# Reading a nanobody interface through its mutations

The target was a pyridoxamine 5'-phosphate oxidase family protein from Leuconostoc, possibly a single domain of it: MLQKTLGILENVMVLSTVSESKALTTSVITFKQSRSESNVFYLVTAGDTQRVAQIRATGRAAFTTWYQAKTGQRISSNQVTATIIDDRELQHTLDKHPEIKELSDDFSHQVIIKLRVHTLIIESFRDQPRVMTFEN

The starting binder was a nanobody of 118 residues: QVQLVESGGGLVQAGGSLRLSCVVSGSGFSVAVLGWYRQAPGKQRELVAAINSGDITYYVDSVKGRFTISKDNAKKTVYLQMNSLKPEDTADYFCNLLFFRDGLQDVWGQGTQVTVSS

Here is the predicted structure of the unmutated complex.
């Protein structure tokens, strides 16, 4: 069952975050790429989770996706700036980036995780790995 | 909240066709895995077909070549075209939206009954 469905998890990543004491948290989460900035990825999660606390403290994250069955490709990065968008900034962000609304209907207890990727690795069964670097 | 409403079930003769529809309201349609499951009396619910945001599909072997899953992003609707129906396809059919946020999230419709008479 799980192996058969892994190839269709296109908008799902494994996200890793770290505390100031170097403890790691790894989780599976649905994401949406920004429509306006190709190196920005949005996630939505409960505000009282350990990964949110870790991002607030360190701003550090890493991620990988599964290999897509169609292309044989996956993306990953460990050069990511992570920030939390909540409170009054949350509604403003949703208005500017409506694609985030694909991730939830209810933001009363949720926050937005914004991942800005500085270096993206694209790996494939068919081709050599590619590295893309982003200035902003 | 995300809600799923199925339609298109009914009674049909063996060899016939039906098209099931599932309308999704709320978030998730463009990023989730959408699926059709079925449950016959006395059996466990089983996956029939699934489609993701990039139109990659999966089918259980017993329906390959007969059933087609598709979607319409503008209408937020996922379809199951069921051709060459057999009595063993008789079941309650459920639409599903699969999503990952603070663990696995499953969202289900109420189901629509398909009965295939011999």
């Amino acid at each position: 069952m799980l192996q058969k469905t892994l190839g269709i998890l296109e908008n799902v990543m494994v996200l890793s975050t770290v505390s100031e004491s170097k403890a790691l948290t790894t989780s599976v989460i649905t994401f949406k790429q920004s429509r306006s900035e190709s190196n920005v990825f949005y996630l939505v999660t409960a505000g009282d989770t350990q990964r949110v606390a870790q991002i607030r403290a360190t701003g550090r994250a890493a991620f990988t996706t599964w290999y897509q069955a169609k292309t044989g490709q996956r993306i990953s990065s460990n050069q990511v700036t992570a920030t939390i968008i909540d409170d009054r900034e949350l509604q403003h962000t949703l208005d500017k980036h409506p694609e985030i609304k694909e991730l939830s209907d209810d933001f009363s207890h949720q926050v937005i995780i914004k991942l800005r990727v500085h270096t993206l690795i694209i790996e494939s069964f068919r081709d050599q790995p590619r590295v893309m670097t982003f200035e902003n | 909240q995300v809600q799923l409403v199925e339609s298109g079930g009914g009674l049909v003769q063996a060899g016939g066709s039906l098209r099931l529809s599932c309308v999704v309201s709320g978030s998730g349609f463009s990023v989730a895995v959408l699926g059709w499951y079925r449950q016959a009396p006395g059996k466990q619910r089983e996956l029939v077909a699934a489609i993701n945001s990039g139109d990659i599909t999966y089918y259980v072997d017993s329906v390959k070549g007969r059933f087609t899953i598709s979607k319409d992003n503008a209408k937020k609707t996922v379809y199951l075209q069921m051709n060459s129906l057999k009595p063993e396809d008789t079941a309650d059919y459920f639409c599903n939206l699969l999503f990952f946020r603070d663990g696995l999230q499953d969202v289900w419709g109420q189901g629509t009954q398909v009965t295939v008479s011999s």

The site combined strands, helices and loops. The nanobody's CDR3 lay against the target strands carrying Thr30 and Thr45, CDR1 met the target's Glu102 to Asp105, and CDR2 faced its Ile8 to Asn11 and Lys70.

All structures and changes in binding here came from computation, not experiment. Numbering runs sequentially along each chain, without an antibody scheme. Every mutation was in the nanobody, and each variant was made from and compared with the baseline, the best design so far.

## 1. G28S + D102H

Gly28 in CDR1 shared a backbone hydrogen bond with target Glu102. Asp102 in CDR3 hydrogen-bonded to target Thr45 and the Ala46 backbone and formed a salt bridge with target Arg51.

The variant ranked far worse, and the model could not place it reliably. Histidine is bulkier than aspartate and lacks its negative charge, so losing the salt bridge was a plausible cause, although Ser28 may have contributed.

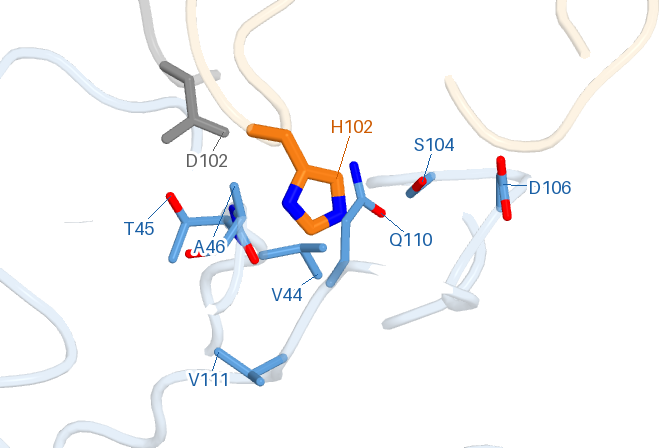
D102H is overlaid on the baseline pose near target Thr45 and Ala46, with the old side chain gray, the new one orange and target residues blue. Throughout, dashed lines are the polar contacts of just the one model drawn; the description keeps to bonds found in a majority of the models.

## 2. S27R + S30A

Both serines lay in CDR1. Ser27 touched target Glu102 and Ser104 and hydrogen-bonded to Asp105, while Ser30 hydrogen-bonded to that same glutamate.

Predicted affinity was lower. With no dependable pose, the cause remained open, though removing two hydroxyls at once may have loosened the loop's hold. The starting design remained the baseline.

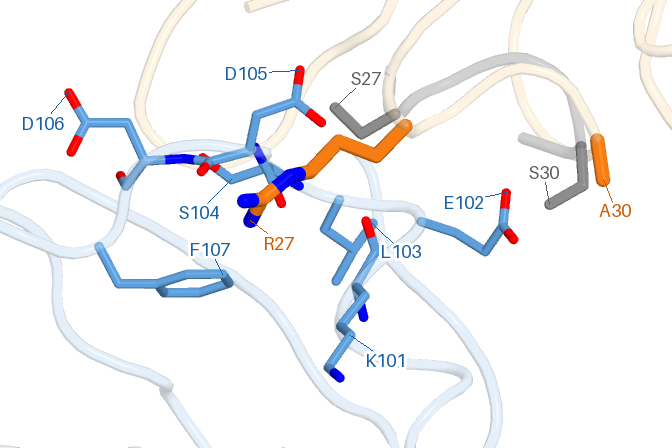
S27R + S30A is overlaid on the baseline pose beside target Lys101 to Phe107.

## 3. G28V + I56T

Gly28 had its backbone bond to target Glu102, and Ile56 in CDR2 rested against target Lys70.

This pair was predicted to strengthen binding and became the baseline. Val28 traded the backbone bond for packing against target Leu103, and Thr56 hydrogen-bonded to target Glu10. The nanobody's Val31 gained a backbone bond to target Asn11, while its Ser53 lost a bond to that residue. A nonpolar group beside leucine and a hydroxyl beside a carboxylate both made chemical sense, but their contributions could not be separated.

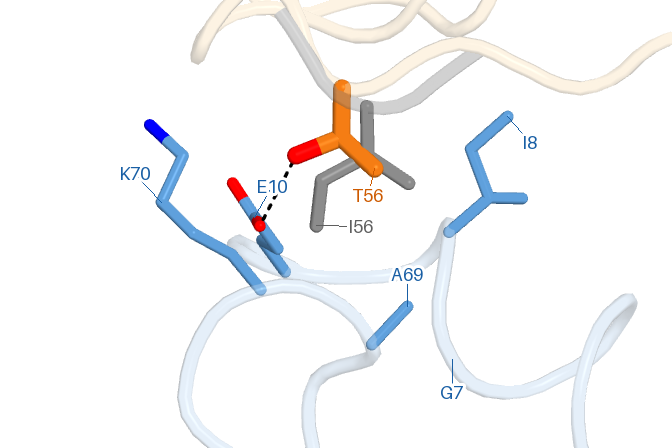
I56T is shown with target Ile8, Glu10 and Lys70.

## 4. S53D + F100I

Ser53 in CDR2 now only grazed target Asn11. Phe100 in CDR3 lay on target Val12, Val28 and Ile29, with its backbone hydrogen-bonded to target Thr30.

Predicted affinity was much lower. Asp53 bonded to target Asn11 but brought a negative charge close to Glu10. Ile100 kept contact with the two target valines and lost Ile29 and the Thr30 bonds. Charge repulsion and poorer coverage of the strand could both have mattered.

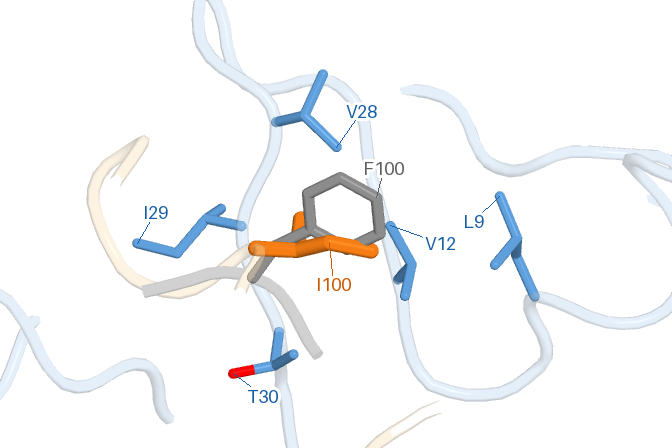
F100I is shown against target Val12, Val28, Ile29 and Thr30.

## 5. V31L + F100L

Val31 in CDR1 nestled against target Thr30, Glu102 and Leu103, with its backbone bonded to Asn11. Phe100 covered the neighboring hydrophobic patch.

The two leucines were expected to hurt badly, and no trustworthy pose emerged. Both positions stayed nonpolar, which suggested that shape mattered: leucine might have crowded position 31, or failed to replace the flat ring at 100.

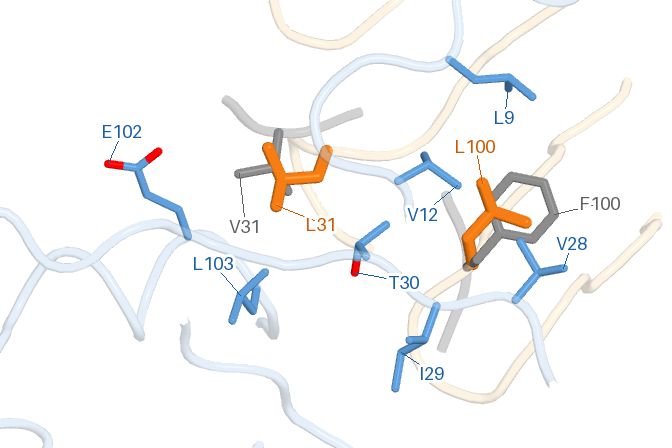
V31L + F100L is shown with target Val12, Val28, Thr30, Glu102 and Leu103.

## 6. T56N + F100Y

Thr56 held its hydrogen bond to target Glu10, and Phe100 packed on the target's Val12, Val28 and Ile29.

The variant ranked worse. Tyr100 preserved that packing and the backbone bonds to target Thr30, whereas Asn56 lost the Glu10 bond and leaned on target Lys70. The nanobody's Val31 also lost its bond to target Asn11. The missing bonds offered one explanation, and placing tyrosine's hydroxyl in nonpolar surroundings offered another.

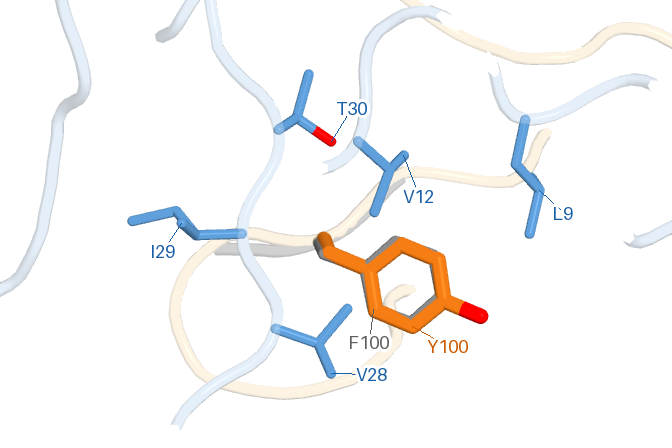
F100Y is shown with target Leu9, Val12, Val28, Ile29 and Thr30.

## 7. G26P + T56S

Gly26 in CDR1 made only glancing contact with target Asp105, while Thr56 bonded to target Glu10.

These mutations were predicted to weaken binding. Pro26 gained nothing, and Ser56 merely brushed target Ile8, Glu10 and Lys70. Serine kept the hydroxyl yet lost the bond, so threonine's methyl group may have helped to aim it. Proline could also have restricted the CDR1 backbone.

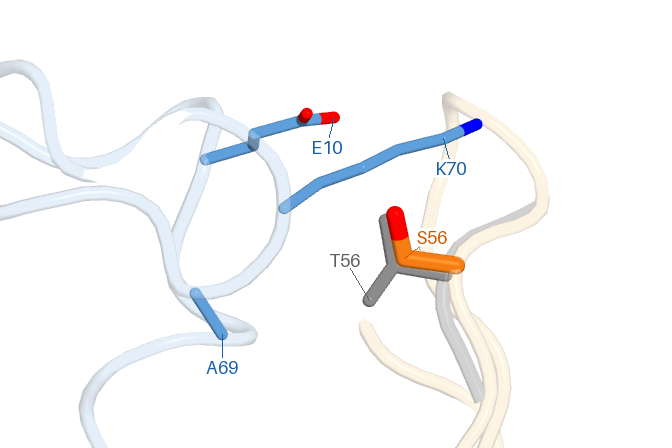
T56S is shown beside target Glu10, Ala69 and Lys70.

## 8. V31P + V33L

In CDR1, Val31 packed on target Thr30, Glu102 and Leu103 and made a backbone bond to Asn11. Val33 touched target Ile8.

This variant ranked far below the baseline, and its placement was uncertain. Proline has no amide hydrogen and constrains the backbone, so it may have disturbed the loop's fit. The larger Leu33 could have crowded target Ile8 as well.

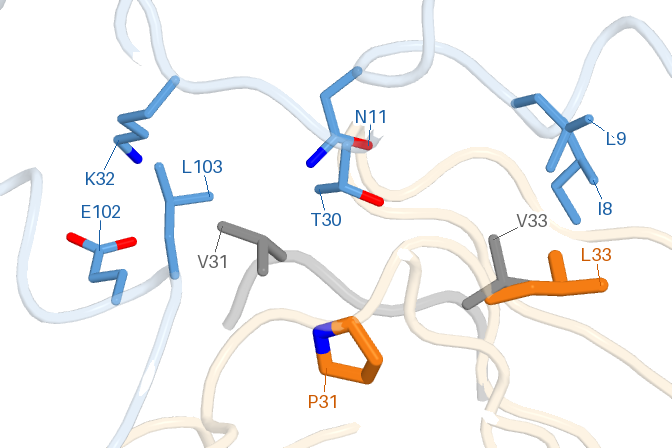
V31P + V33L is overlaid on the baseline pose near target Ile8, Asn11, Thr30 and Leu103.

## 9. S27R + G54Q

Ser27 hydrogen-bonded to target Asp105, and Gly54 in CDR2 made a backbone bond to target Lys70.

Predicted affinity was higher, and both mutations joined the baseline. Arg27 bonded to the backbone of target Lys101, Ser104 and Asp105, as suited a long side chain with several hydrogen-bond donors. Gln54 kept the Lys70 bond and added packing on target Glu10, and the nanobody's Ser53 regained its bond to target Asn11. Either mutation could have helped. S27R had fared differently in variant 2, so its partner mutation or the background evidently mattered.

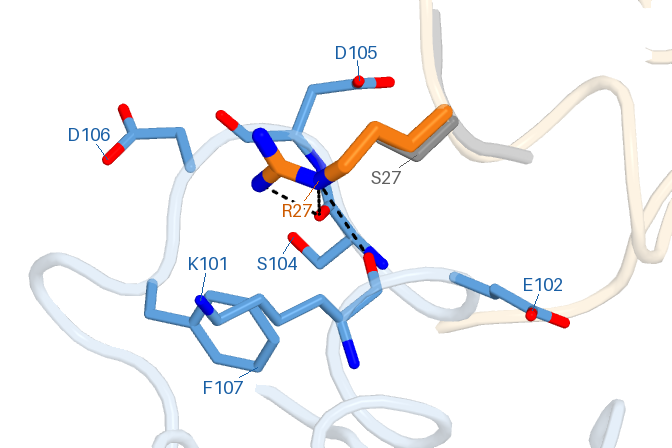
S27R is shown with target Lys101, Glu102, Ser104 and Asp105.

## 10. R27S + S30N

Arg27 reached along the target backbone at Lys101, Ser104 and Asp105, and Ser30 hydrogen-bonded to target Glu102.

This combination was expected to hurt. Ser27 bonded only to target Asp105, and Asn30 touched target Glu102 without a hydrogen bond. The result supported a role for arginine's reach, though the mutation at position 30 prevented a clean test.

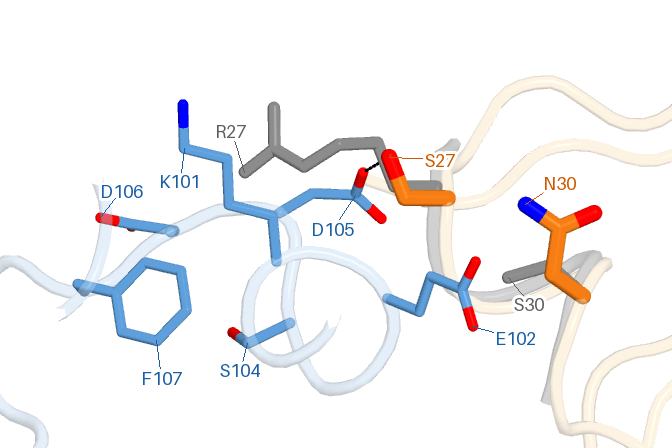
R27S + S30N is shown beside target Lys101 to Phe107.

## 11. R27F + F100W

Arg27 supplied its bonds to the target backbone, while Phe100 now touched target Leu9 along with Val12, Val28 and Ile29.

The pair was predicted to weaken binding sharply. Phe27 lay against target Ser104 and Asp105 but made none of arginine's bonds. Trp100 retained the contacts of phenylalanine. The lost polar network was the most visible explanation, although tryptophan's bulk might have carried its own cost.

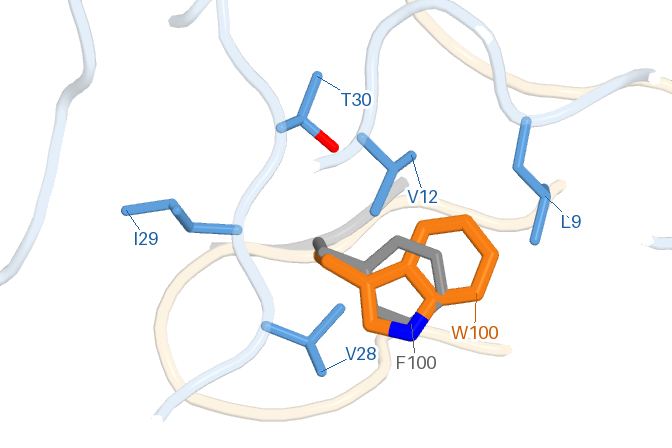
F100W is shown against target Leu9, Val12, Val28, Ile29 and Thr30.

## 12. G26F + I51L

Both positions were peripheral: Gly26 skimmed target Asp105, and Ile51 in CDR2 skimmed target Ile8.

The variant ranked worse. Phe26 packed on target Asp105, an unpromising partner for a nonpolar ring, and Leu51 stayed as marginal as isoleucine. The contacts did not clearly explain the decline.

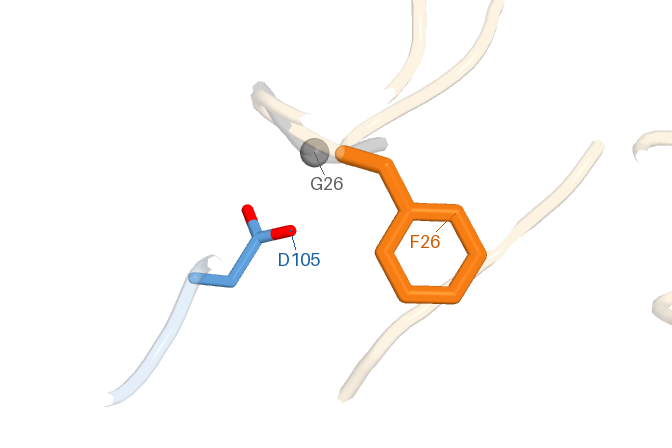
G26F is shown beside target Asp105.

## 13. S30A + S53A

Ser30 hydrogen-bonded to target Glu102, and Ser53 to target Asn11.

Replacing both was predicted to strengthen binding, and this variant became the baseline. Ala30 still packed on target Glu102, while Ala53 hardly met target Asn11. No new contact accounted for the gain. Perhaps the serine bonds had not repaid the cost of stripping water from their hydroxyls. Notably, Arg27 and Ala30, unfavorable together in variant 2, now coexisted in a different background.

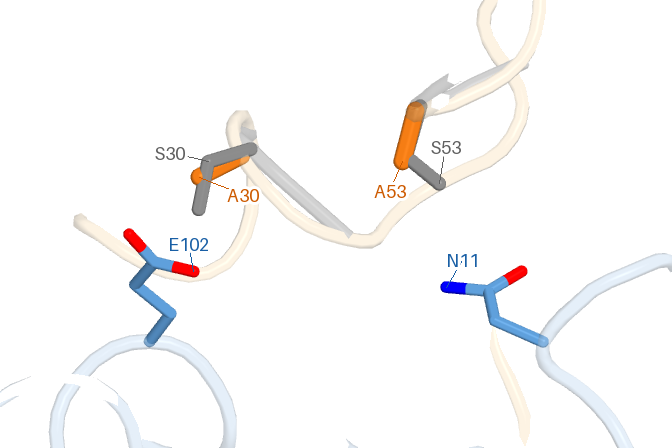
S30A + S53A is shown with target Asn11 and Glu102.

## 14. G26K + L98T

Gly26 was at the fringe of target Asp105, and Leu98 in CDR3 lightly touched target Leu9.

Predicted affinity was about the same, so the baseline stood. Lys26 formed a salt bridge with target Asp105, and Thr98 had no consistent target contact. A salt bridge at the edge of an interface may be worth little, or the loss of leucine may have offset it.

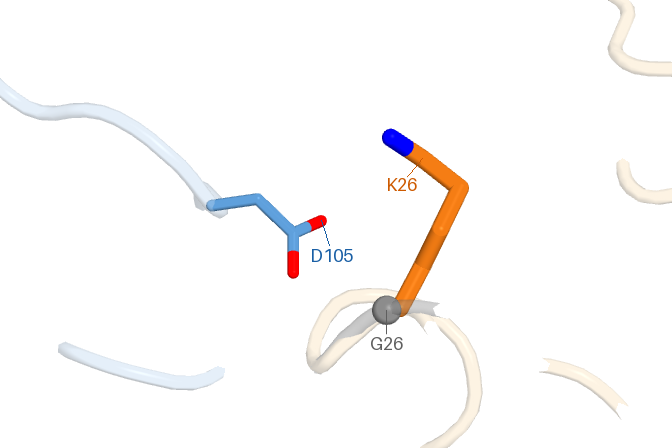
G26K is shown beside target Asp105.

## 15. I51F + F100L

Ile51 had scant contact with target Ile8, whereas Phe100 covered the target's hydrophobic patch and bonded through its backbone to Thr30.

The variant ranked far worse and yielded no reliable pose. This echoed variant 5, which also carried Leu100, and strengthened the suspicion that the ring mattered. Still, a bulky Phe51 could have disturbed the nanobody's own packing.

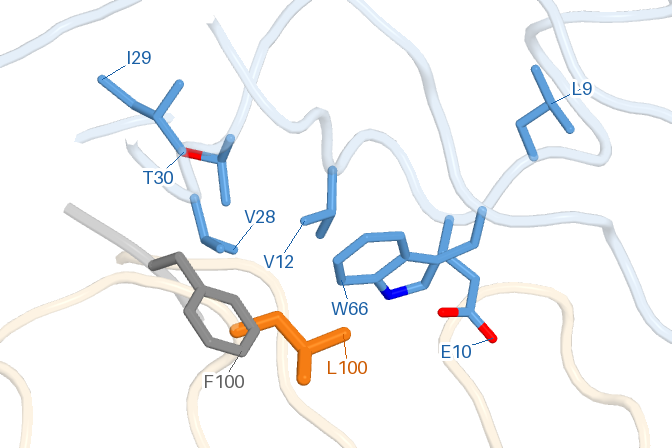
F100L is shown with target Leu9, Val12, Val28, Ile29 and Trp66.

## 16. G26D + D55Y

Gly26 sat just within reach of target Asp105, and Asp55 in CDR2 just within reach of target Lys70.

Predicted affinity fell steeply. Asp26 put a negative charge against target Asp105, and Tyr55 found no stable partner. The nanobody's Arg27 gained a salt bridge with that aspartate but lost its packing on target Lys101. Repulsion was a likely contributor, possibly compounded by removing an acid near target Lys70.

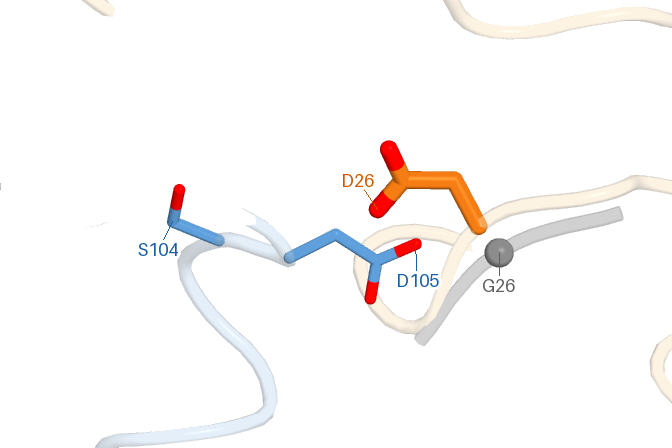
G26D is shown with target Ser104 and Asp105.

## What this target wants

The best design was variant 13, which carried S27R + G28V + S30A + S53A + G54Q + I56T. It ranked far better than the start, and its interface was predicted with confidence.

Its sequence was: QVQLVESGGGLVQAGGSLRLSCVVSGRVFAVAVLGWYRQAPGKQRELVAAINAQDTTYYVDSVKGRFTISKDNAKKTVYLQMNSLKPEDTADYFCNLLFFRDGLQDVWGQGTQVTVSS

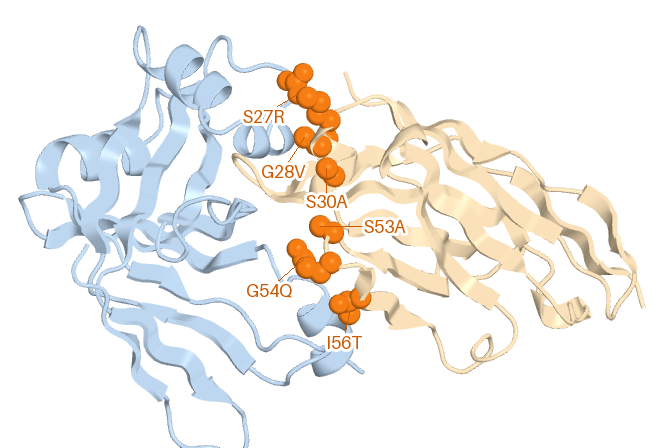
The final complex is shown with the target pale blue, the nanobody pale orange and the side chains that differ from the start as orange spheres.

Because mutations came in pairs, preferences at single positions remained inferences. In CDR3, the predictions favored keeping Phe100, with its ring on target Leu9, Val12, Val28 and Ile29 and its backbone paired with Thr30. They also favored the acidic Asp102 opposite target Arg51. Between these, the nanobody's Arg101, never mutated, bonded to target Leu103 and Ser104.

In CDR1, the predictions favored a long hydrogen-bond donor, Arg27, for the target backbone around Lys101 to Asp105, with compact nonpolar side chains at Val28, Ala30, Val31 and Val33. In CDR2, they favored a small Ala53, with Gln54 packing on target Glu10 and Thr56 hydrogen-bonding to it alongside the unchanged Asn52.

They argued against acids beside target Glu10 or Asp105, leucine or proline at nanobody position 31, and any of the tested replacements for Phe100, especially those without a ring. Extra contacts at nanobody position 26 brought no predicted gain.